Target: bacterial ribosome-binding factor A.

Target sequence: MESIRQRKIADQIKKLVSLIVDQKIKDPNKGFITVTHVKMSGDLRIASIYFSVLGDKEQAQKSLQVLNRAKNFIRSEMAPHLKLRFIPELRFFIDDTLEYANHIEQLLAKIKKQENEK

Starting nanobody (VHH), numbered sequentially along the chain: QVQLVESGGGLVQAGGSLRLSCAASGSTSGIDSMGWYRQAPGKQRELVAAINSRGRTYYGDFVKGRFTISRGNAKNTVYLQMNSLSVEDTAVYYCAANLWTASGRLGRYWGQGTQVTVSS

Predicted starting complex, target first:
Amino acid sequence: MESIRQRKIADQIKKLVSLIVDQKIKDPNKGFITVTHVKMSGDLRIASIYFSVLGDKEQAQKSLQVLNRAKNFIRSEMAPHLKLRFIPELRFFIDDTLEYANHIEQLLAKIKKQENEK
Amino acid sequence: QVQLVESGGGLVQAGGSLRLSCAASGSTSGIDSMGWYRQAPGKQRELVAAINSRGRTYYGDFVKGRFTISRGNAKNTVYLQMNSLSVEDTAVYYCAANLWTASGRLGRYWGQGTQVTVSS
């Protein structure tokens, strides 16, 4: 489904956007953003950037607004580091899949162990 | 898997100070951030403070400069210095860590919590 080139560029963009957001966006409503993954369109023109925010859903919406207002700045900052014909359009999405990992990891390990024993 | 162990909670008079500690053990190499949440009876759990692997900090608005989060030298221990405590700070304080799993996904781990009680 996703090409090797799409994955490589997605990994690059994940790293670049993570640093730019953490270190260069100074908006007080930013919150504490972690980029969780990036998906590239097939033509490499769109980067879908998924992120998690420490805090509640209200803070997550504020963080989304900050990222949307900063789209052009983020594109400008990452552009010199990408060898692409077109710098992709950025689309930001809240990733709310973080869970109580202590319990969930234990359950998943039990399921994987049972599958291996079949 | 990661275990988080809090310490430093207890009873303190209003205006006093406490220092909370949280130590992460186990597979800690992928830690992205650590922080503190609190939950008072009948209230939702709320973010108090967090610090990421690059040293950037974040504080909830209610902190108002009274608390300071810091990280130990090994980066798998986090401290919360709490000054000028008031009765409204009474809650169970939970350590949390976000870390990258072997599958490449970000997970959140929670400690068992430590009680902080502020008497008037």
């Amino acid at each position: 489904m996703e090409s090797i080139r799409q994955r490589k560029i997605a990994d690059q963009i994940k790293k670049l956007v993570s640093l730019i957001v953490d270190q260069k966006i100074k908006d007080p409503n930013k919150g504490f953003i972690t980029v969780t993954h990036v998906k590239m369109s097939g033509d490499l023109r769109i980067a879908s950037i998924y992120f998690s925010v420490l805090g509640d859903k209200e803070q997550a919406q504020k963080s989304l607004q900050v990222l949307n207002r900063a789209k052009n700045f983020i594109r400008s900052e990452m552009a010199p580091h990408l060898k692409l014909r077109f710098i992709p359009e950025l689309r930001f999405f809240i990733d709310d899949t973080l869970e109580y990992a202590n319990h969930i990891e234990q359950l998943l390990a039990k399921i994987k162990k049972q599958e291996n024993e079949k | 898997q990661v275990q988080l162990v809090e310490s430093g909670g207890g009873l303190v008079q209003a205006g006093g100070s406490l220092r909370l500690s949280c130590a992460a053990s186990g597979s800690t190499s992928g830690i992205d951030s650590m922080g503190w949440y609190r939950q008072a009876p009948g209230k939702q759990r709320e973010l108090v403070a967090a610090i990421n692997s690059r040293g950037r900090t974040y504080y909830g608005d209610f902190v108002k400069g009274r608390f300071t989060i810091s990280r130990g030298n090994a980066k798998n221990t986090v401290y919360l210095q709490m000054n000028s405590l008031s009765v409204e700070d009474t809650a169970v304080y939970y350590c949390a860590a976000n870390l990258w799993t072997a599958s490449g996904r970000l997970g959140r781990y929670w400690g068992q919590g430590t009680q902080v009680t502020v008497s008037s």

All structures and binding effects here were computed rather than measured, and may be mistaken.

## Step 1: D32Y and N52F

Pairing D32Y in CDR1 with N52F in CDR2 reduced predicted binding. Binder D32 had hydrogen-bonded to target T34, while binder N52 had hydrogen-bonded to target D22 and rested against target F32. The variant could not be placed reliably. Phenylalanine cannot replace the asparagine's hydrogen bond, but either mutation could have caused the loss.

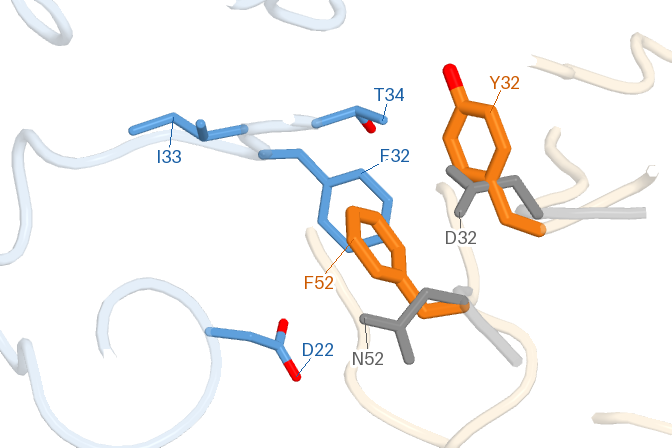
D32Y and N52F overlaid on the earlier pose, with old side chains gray, new ones orange, and target D22, F32, I33 and T34 blue. Here and below, any dashes link polar atoms that lie close in one sampled model; only those that persist from model to model count as bonds in the text.

## Step 2: N52Y

On its own, N52Y ranked worse than the starting design, and no dependable pose emerged. The small amide had served both target D22 and F32, so a bulky ring was probably a poor substitute, even with a hydroxyl.

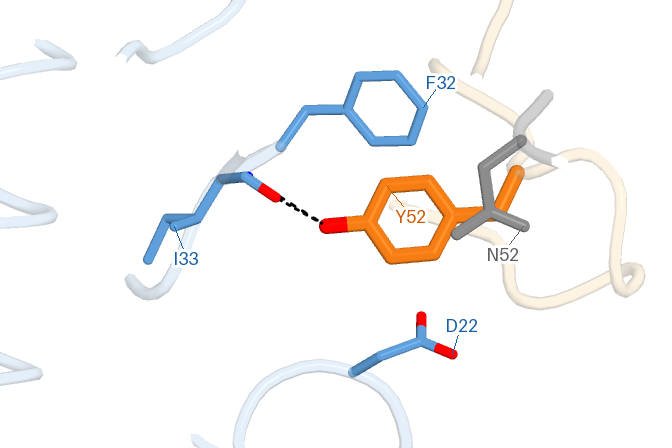
N52Y with target D22, F32 and I33.

## Step 3: A50M

The CDR2 mutation A50M underperformed in silico. The alanine's methyl group had lain against target F32, and with methionine the binding mode became uncertain. There may have been too little room beside that ring for a longer side chain.

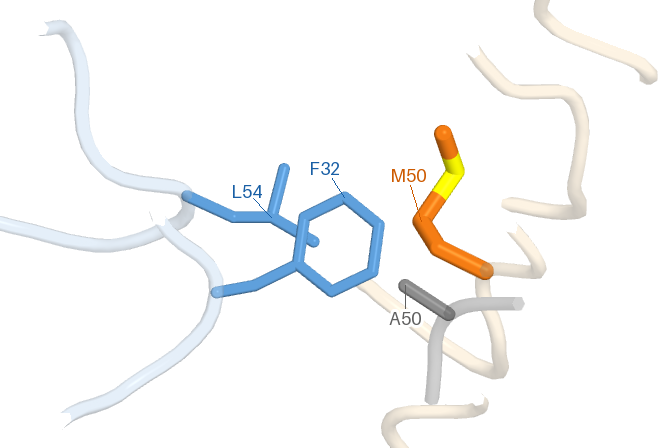
A50M with target F32 and L54.

## Step 4: R105Y

R105Y, in CDR3, was expected to hurt binding, so the starting design remained the running best. The arginine had only grazed target T97, yet the variant had no convincing pose. So marginal a contact did not explain the loss.

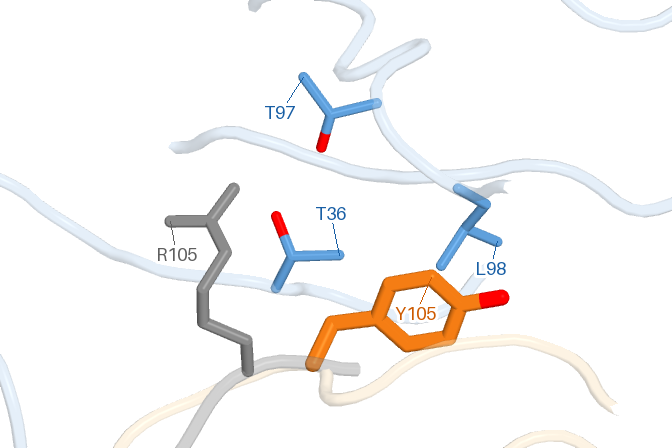
R105Y overlaid on the earlier pose, with target T36, T97 and L98.

## Step 5: W100F

With W100F in CDR3, predicted binding improved, and the variant became the running best. Tryptophan had packed against target strand residues T34 and T36. Phenylalanine kept both contacts and added K14 on a target helix, while binder R54 gained contact with target S18. The smaller ring may have settled more easily between strand and helix in this version of the binder.

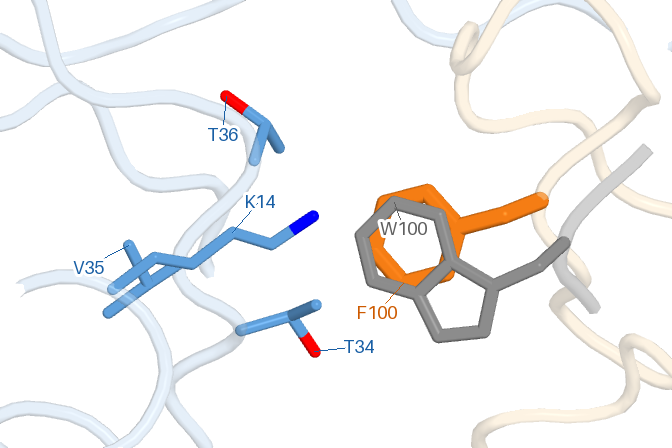
W100F with target K14, T34, V35 and T36.

## Step 6: L106V

The CDR3 mutation L106V ranked far worse than the running best. Leucine had bridged target T34 and T36 and the helix residue L98, whereas the valine variant could not be positioned with confidence. Valine is also hydrophobic, but it is shorter and branches nearer the backbone, so it probably could not span this patch.

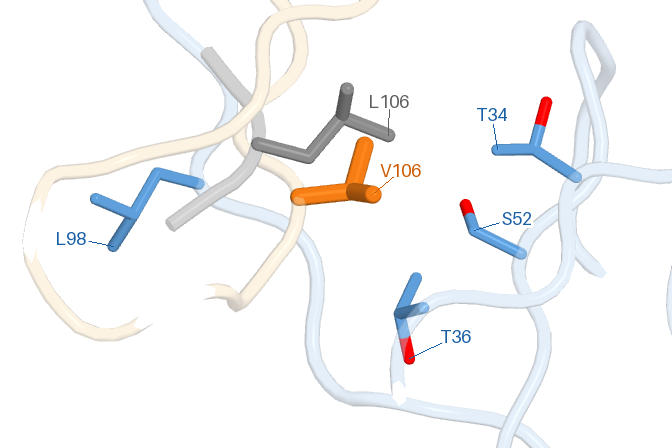
L106V with target T34, T36, S52 and L98.

## Step 7: R108I and Y109Q

The modelled interface deteriorated when R108I and Y109Q were combined in CDR3. Binder R108 had leaned on target L98, and binder Y109 had hydrogen-bonded to target E105. Afterwards the nanobody shifted, with its I108 against target L54 and G55 and its Q109 lacking a stable partner.

Binder Y37 and N98 picked up contacts with target L54, but binder D32, L47 and R54 lost theirs with target T34, L54 and S18, respectively. The new contacts apparently did not make up for the old, and neither mutation could be singled out.

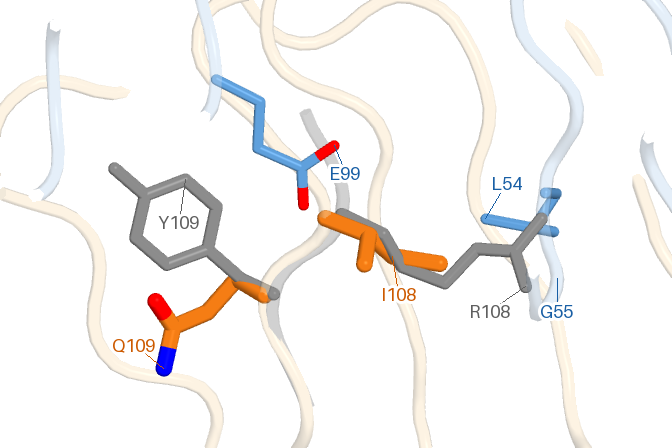
R108I and Y109Q, with the old binder overlaid on the new pose, beside target L54, G55 and E99.

## Step 8: R56F

R56F, in CDR2, outperformed the running best in silico and was carried forward with W100F. Arginine had touched target D22 and F32 and hydrogen-bonded to the backbone of target G31, but its positive charge sat near target K30. Phenylalanine packed against target D22, K30 and F32.

Trading charge repulsion for packing probably outweighed the loss of the backbone bond. The hydrogen bond from binder D32 to target T34 also disappeared.

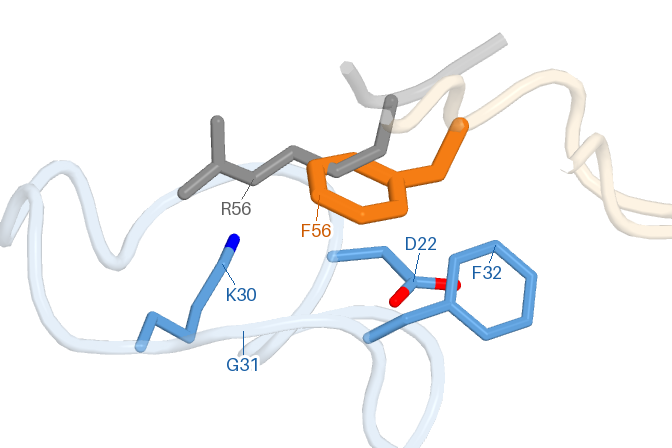
R56F with target D22, K30, G31 and F32.

## Step 9: R54K

Predicted binding fell sharply with R54K in CDR2. Arginine had lain along target helix residues S18 and L19 and formed a salt bridge with target D22. Lysine preserved the charge but gave no reliable pose, suggesting that the reach and flat guanidinium group of arginine mattered too.

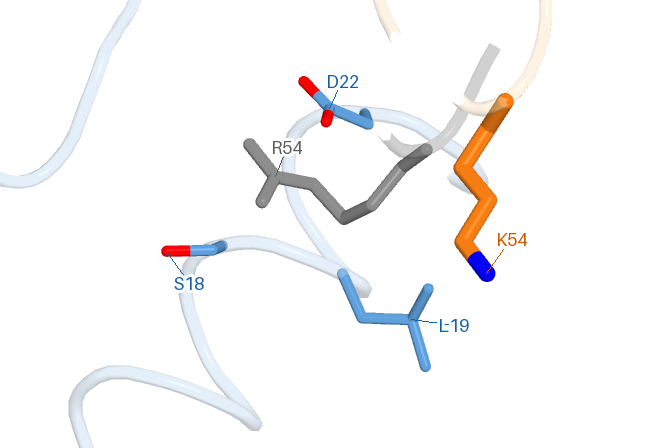
R54K with target S18, L19 and D22.

## Step 10: A50Y and R108Y

Together, A50Y in CDR2 and R108Y in CDR3 ranked far worse. The original residues had contacted target F32 and L98, respectively, and the variant's placement was uncertain. Crowding at binder position 50 would agree with step 3, although the effects of the two mutations were not separated.

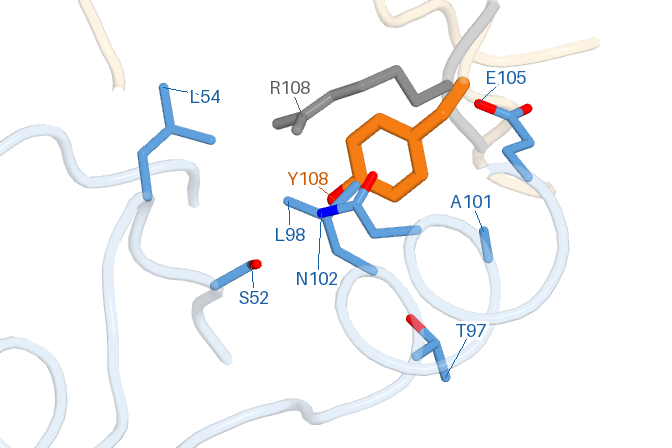
R108Y overlaid on the earlier pose, with target residues including L54, T97, L98 and N102.

## Step 11: F56R and F100D

Combining the reversion F56R with F100D was expected to hurt binding badly. It removed one ring from target D22, K30 and F32 and another from target T34 and T36, leaving no trustworthy pose. Renewed repulsion from target K30 and the cost of burying an aspartate could both have contributed.

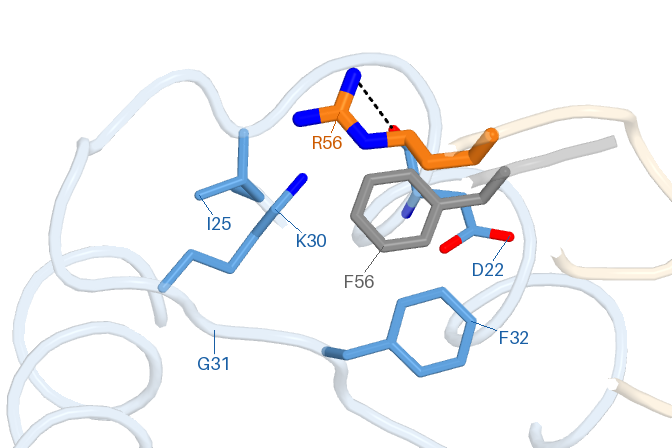
F56R with target D22, I25, K30, G31 and F32.

## Step 12: S33G and I51V

S33G in CDR1, made alongside I51V in CDR2, reduced predicted binding. Glycine gave up the serine's contact with target F32, while binder position 51 only brushed that ring before and after. The lost packing or a looser CDR1 was a plausible cause, but I51V could not be excluded.

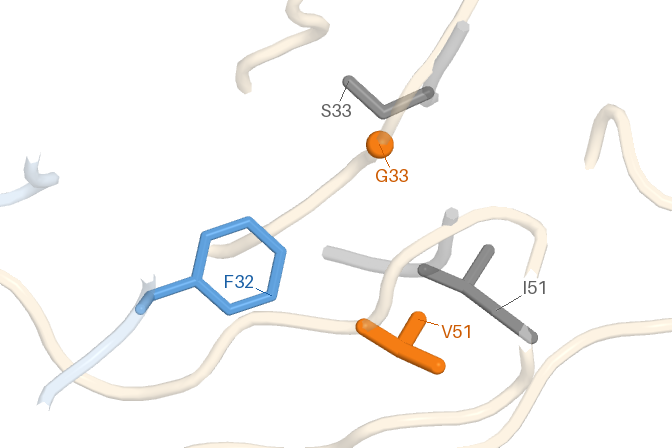
S33G and I51V with target F32.

## Step 13: L106D

L106D underperformed by a wide margin in silico. In the running best, this CDR3 leucine sat against target T34 and L98; with aspartate, no clear binding mode was found. As with valine, the shorter side chain probably left the patch unfilled, this time also putting a charge beside a target leucine.

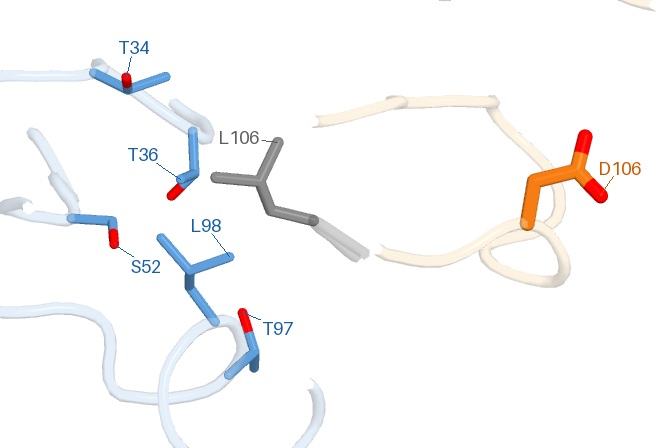
L106D overlaid on the earlier pose, with target T34, T36, S52, T97 and L98.

## Step 14: S33N and R108H

With S33N in CDR1 and R108H in CDR3, the modelled interface deteriorated greatly. Locally, little seemed lost: binder N33 still met target F32 and added a hydrogen bond to target T34, and binder H108 still met target L98.

However, the nanobody moved. Its Y37 engaged target L54 and G55, while its L47 left target L54 and its F100 left target T36. This rearrangement, which could not be traced to one mutation, may have cost more than the added contacts supplied.

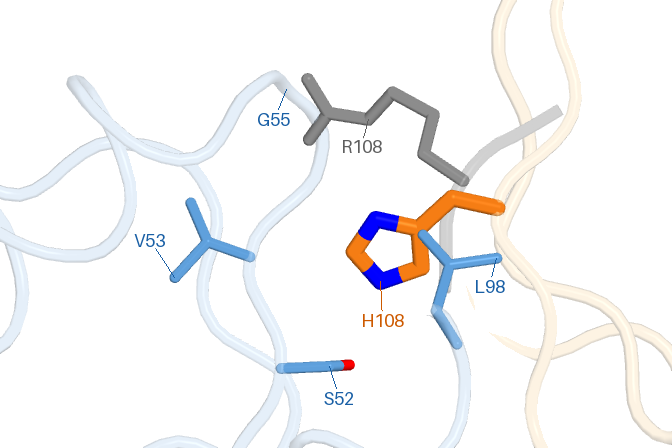
R108H, with the old binder overlaid on the new pose, beside target S52, V53, G55 and L98.

## Step 15: G107L

G107L, in CDR3, ranked better and joined W100F and R56F in the running best. Glycine and leucine alike only skimmed target L98, so the contacts did not account for the gain. Replacing a flexible glycine may have steadied the loop between binder L106 and R108.

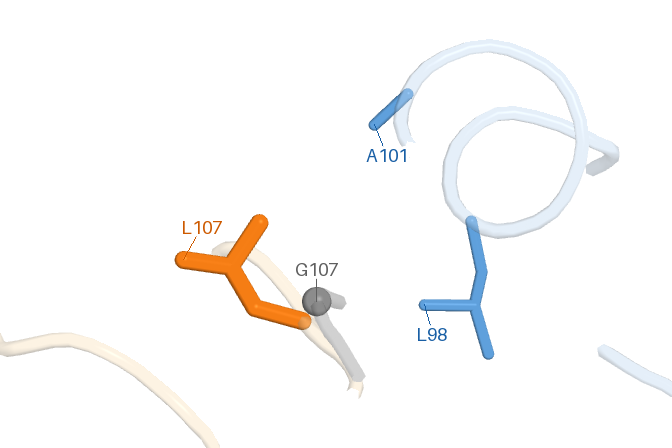
G107L with target L98 and A101.

## Step 16: F100W

The CDR3 reversion F100W left predicted binding essentially unchanged, and F100 was retained. Tryptophan touched target T36 but no longer T34. Elsewhere, binder R108 gained a salt bridge with target E99, and binder W110 a hydrogen bond to target N102. The advantage of phenylalanine in step 5 therefore seemed to depend on the surrounding sequence.

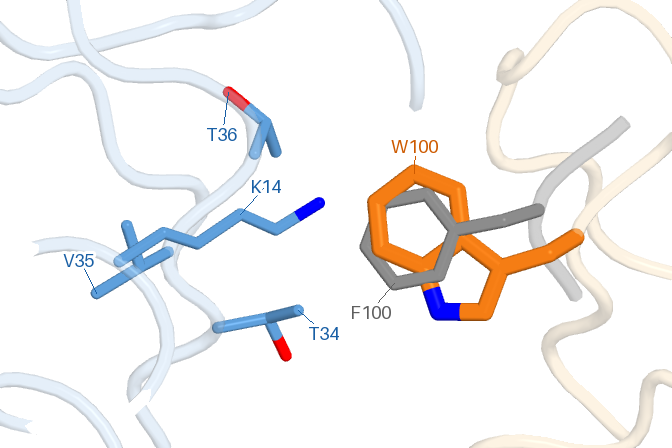
F100W with target K14, T34, V35 and T36.

## Step 17: S53I and T101D

S53I in CDR2 and T101D in CDR3 together improved predicted binding, and both were kept. Neither position had a consistent contact with the target before or after. An indirect effect on loop shape or charge was possible, but the contacts offered no explanation, and neither mutation was tested alone.

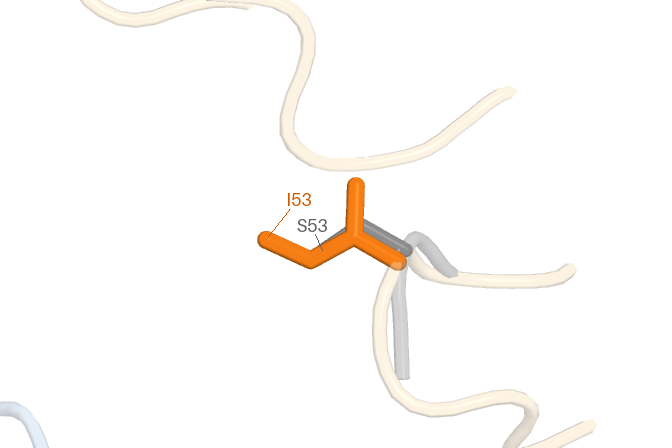
S53I, with no target residue near enough to be drawn.

## The overall best design

The best design carried S53I, R56F, W100F, T101D and G107L. It ranked far better than the starting nanobody, and its interface was predicted with confidence.

Final sequence: QVQLVESGGGLVQAGGSLRLSCAASGSTSGIDSMGWYRQAPGKQRELVAAINIRGFTYYGDFVKGRFTISRGNAKNTVYLQMNSLSVEDTAVYYCAANLFDASGRLLRYWGQGTQVTVSS

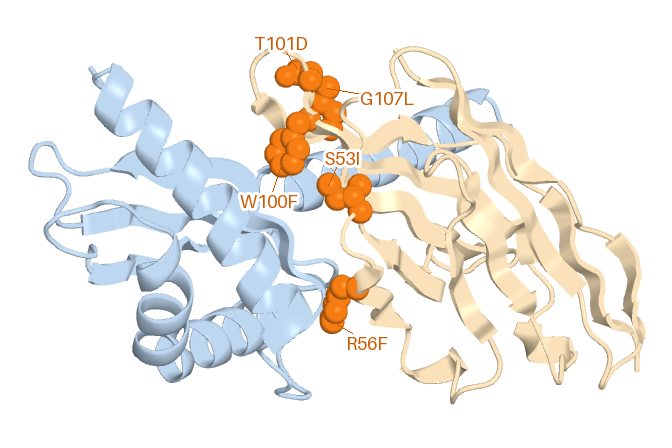
The whole final complex, with the target pale blue, the binder pale orange, and side chains that differ from the start as orange spheres.

## What the predictions favored

Around target F32, the predictions favored compact binder residues at S33, A50 and N52, accompanied by aromatic F56 and Y58. Target D22 took a hydrogen bond from binder N52 and a salt bridge from binder R54, where lysine was no substitute. Near target K30, a neutral ring at binder position 56 was preferred to a positive charge.

Across target T34, T36 and L98, the models favored an aromatic residue at binder position 100 and leucine at 106. Binder R108 met target L98 and E99, and framework L47 covered target L54. Binder L107 and the I53/D101 pair were also favored, despite little or no direct contact.

The predictions argued against bulk at binder positions 50 and 52 and against shorter or acidic residues at 106. Replacing binder S33 or R108, or putting aspartate at 100, also fared poorly, though these were only tried in pairs. Variants that shifted the pose and pulled binder L47 off target L54 ranked worse even when they gained hydrogen bonds.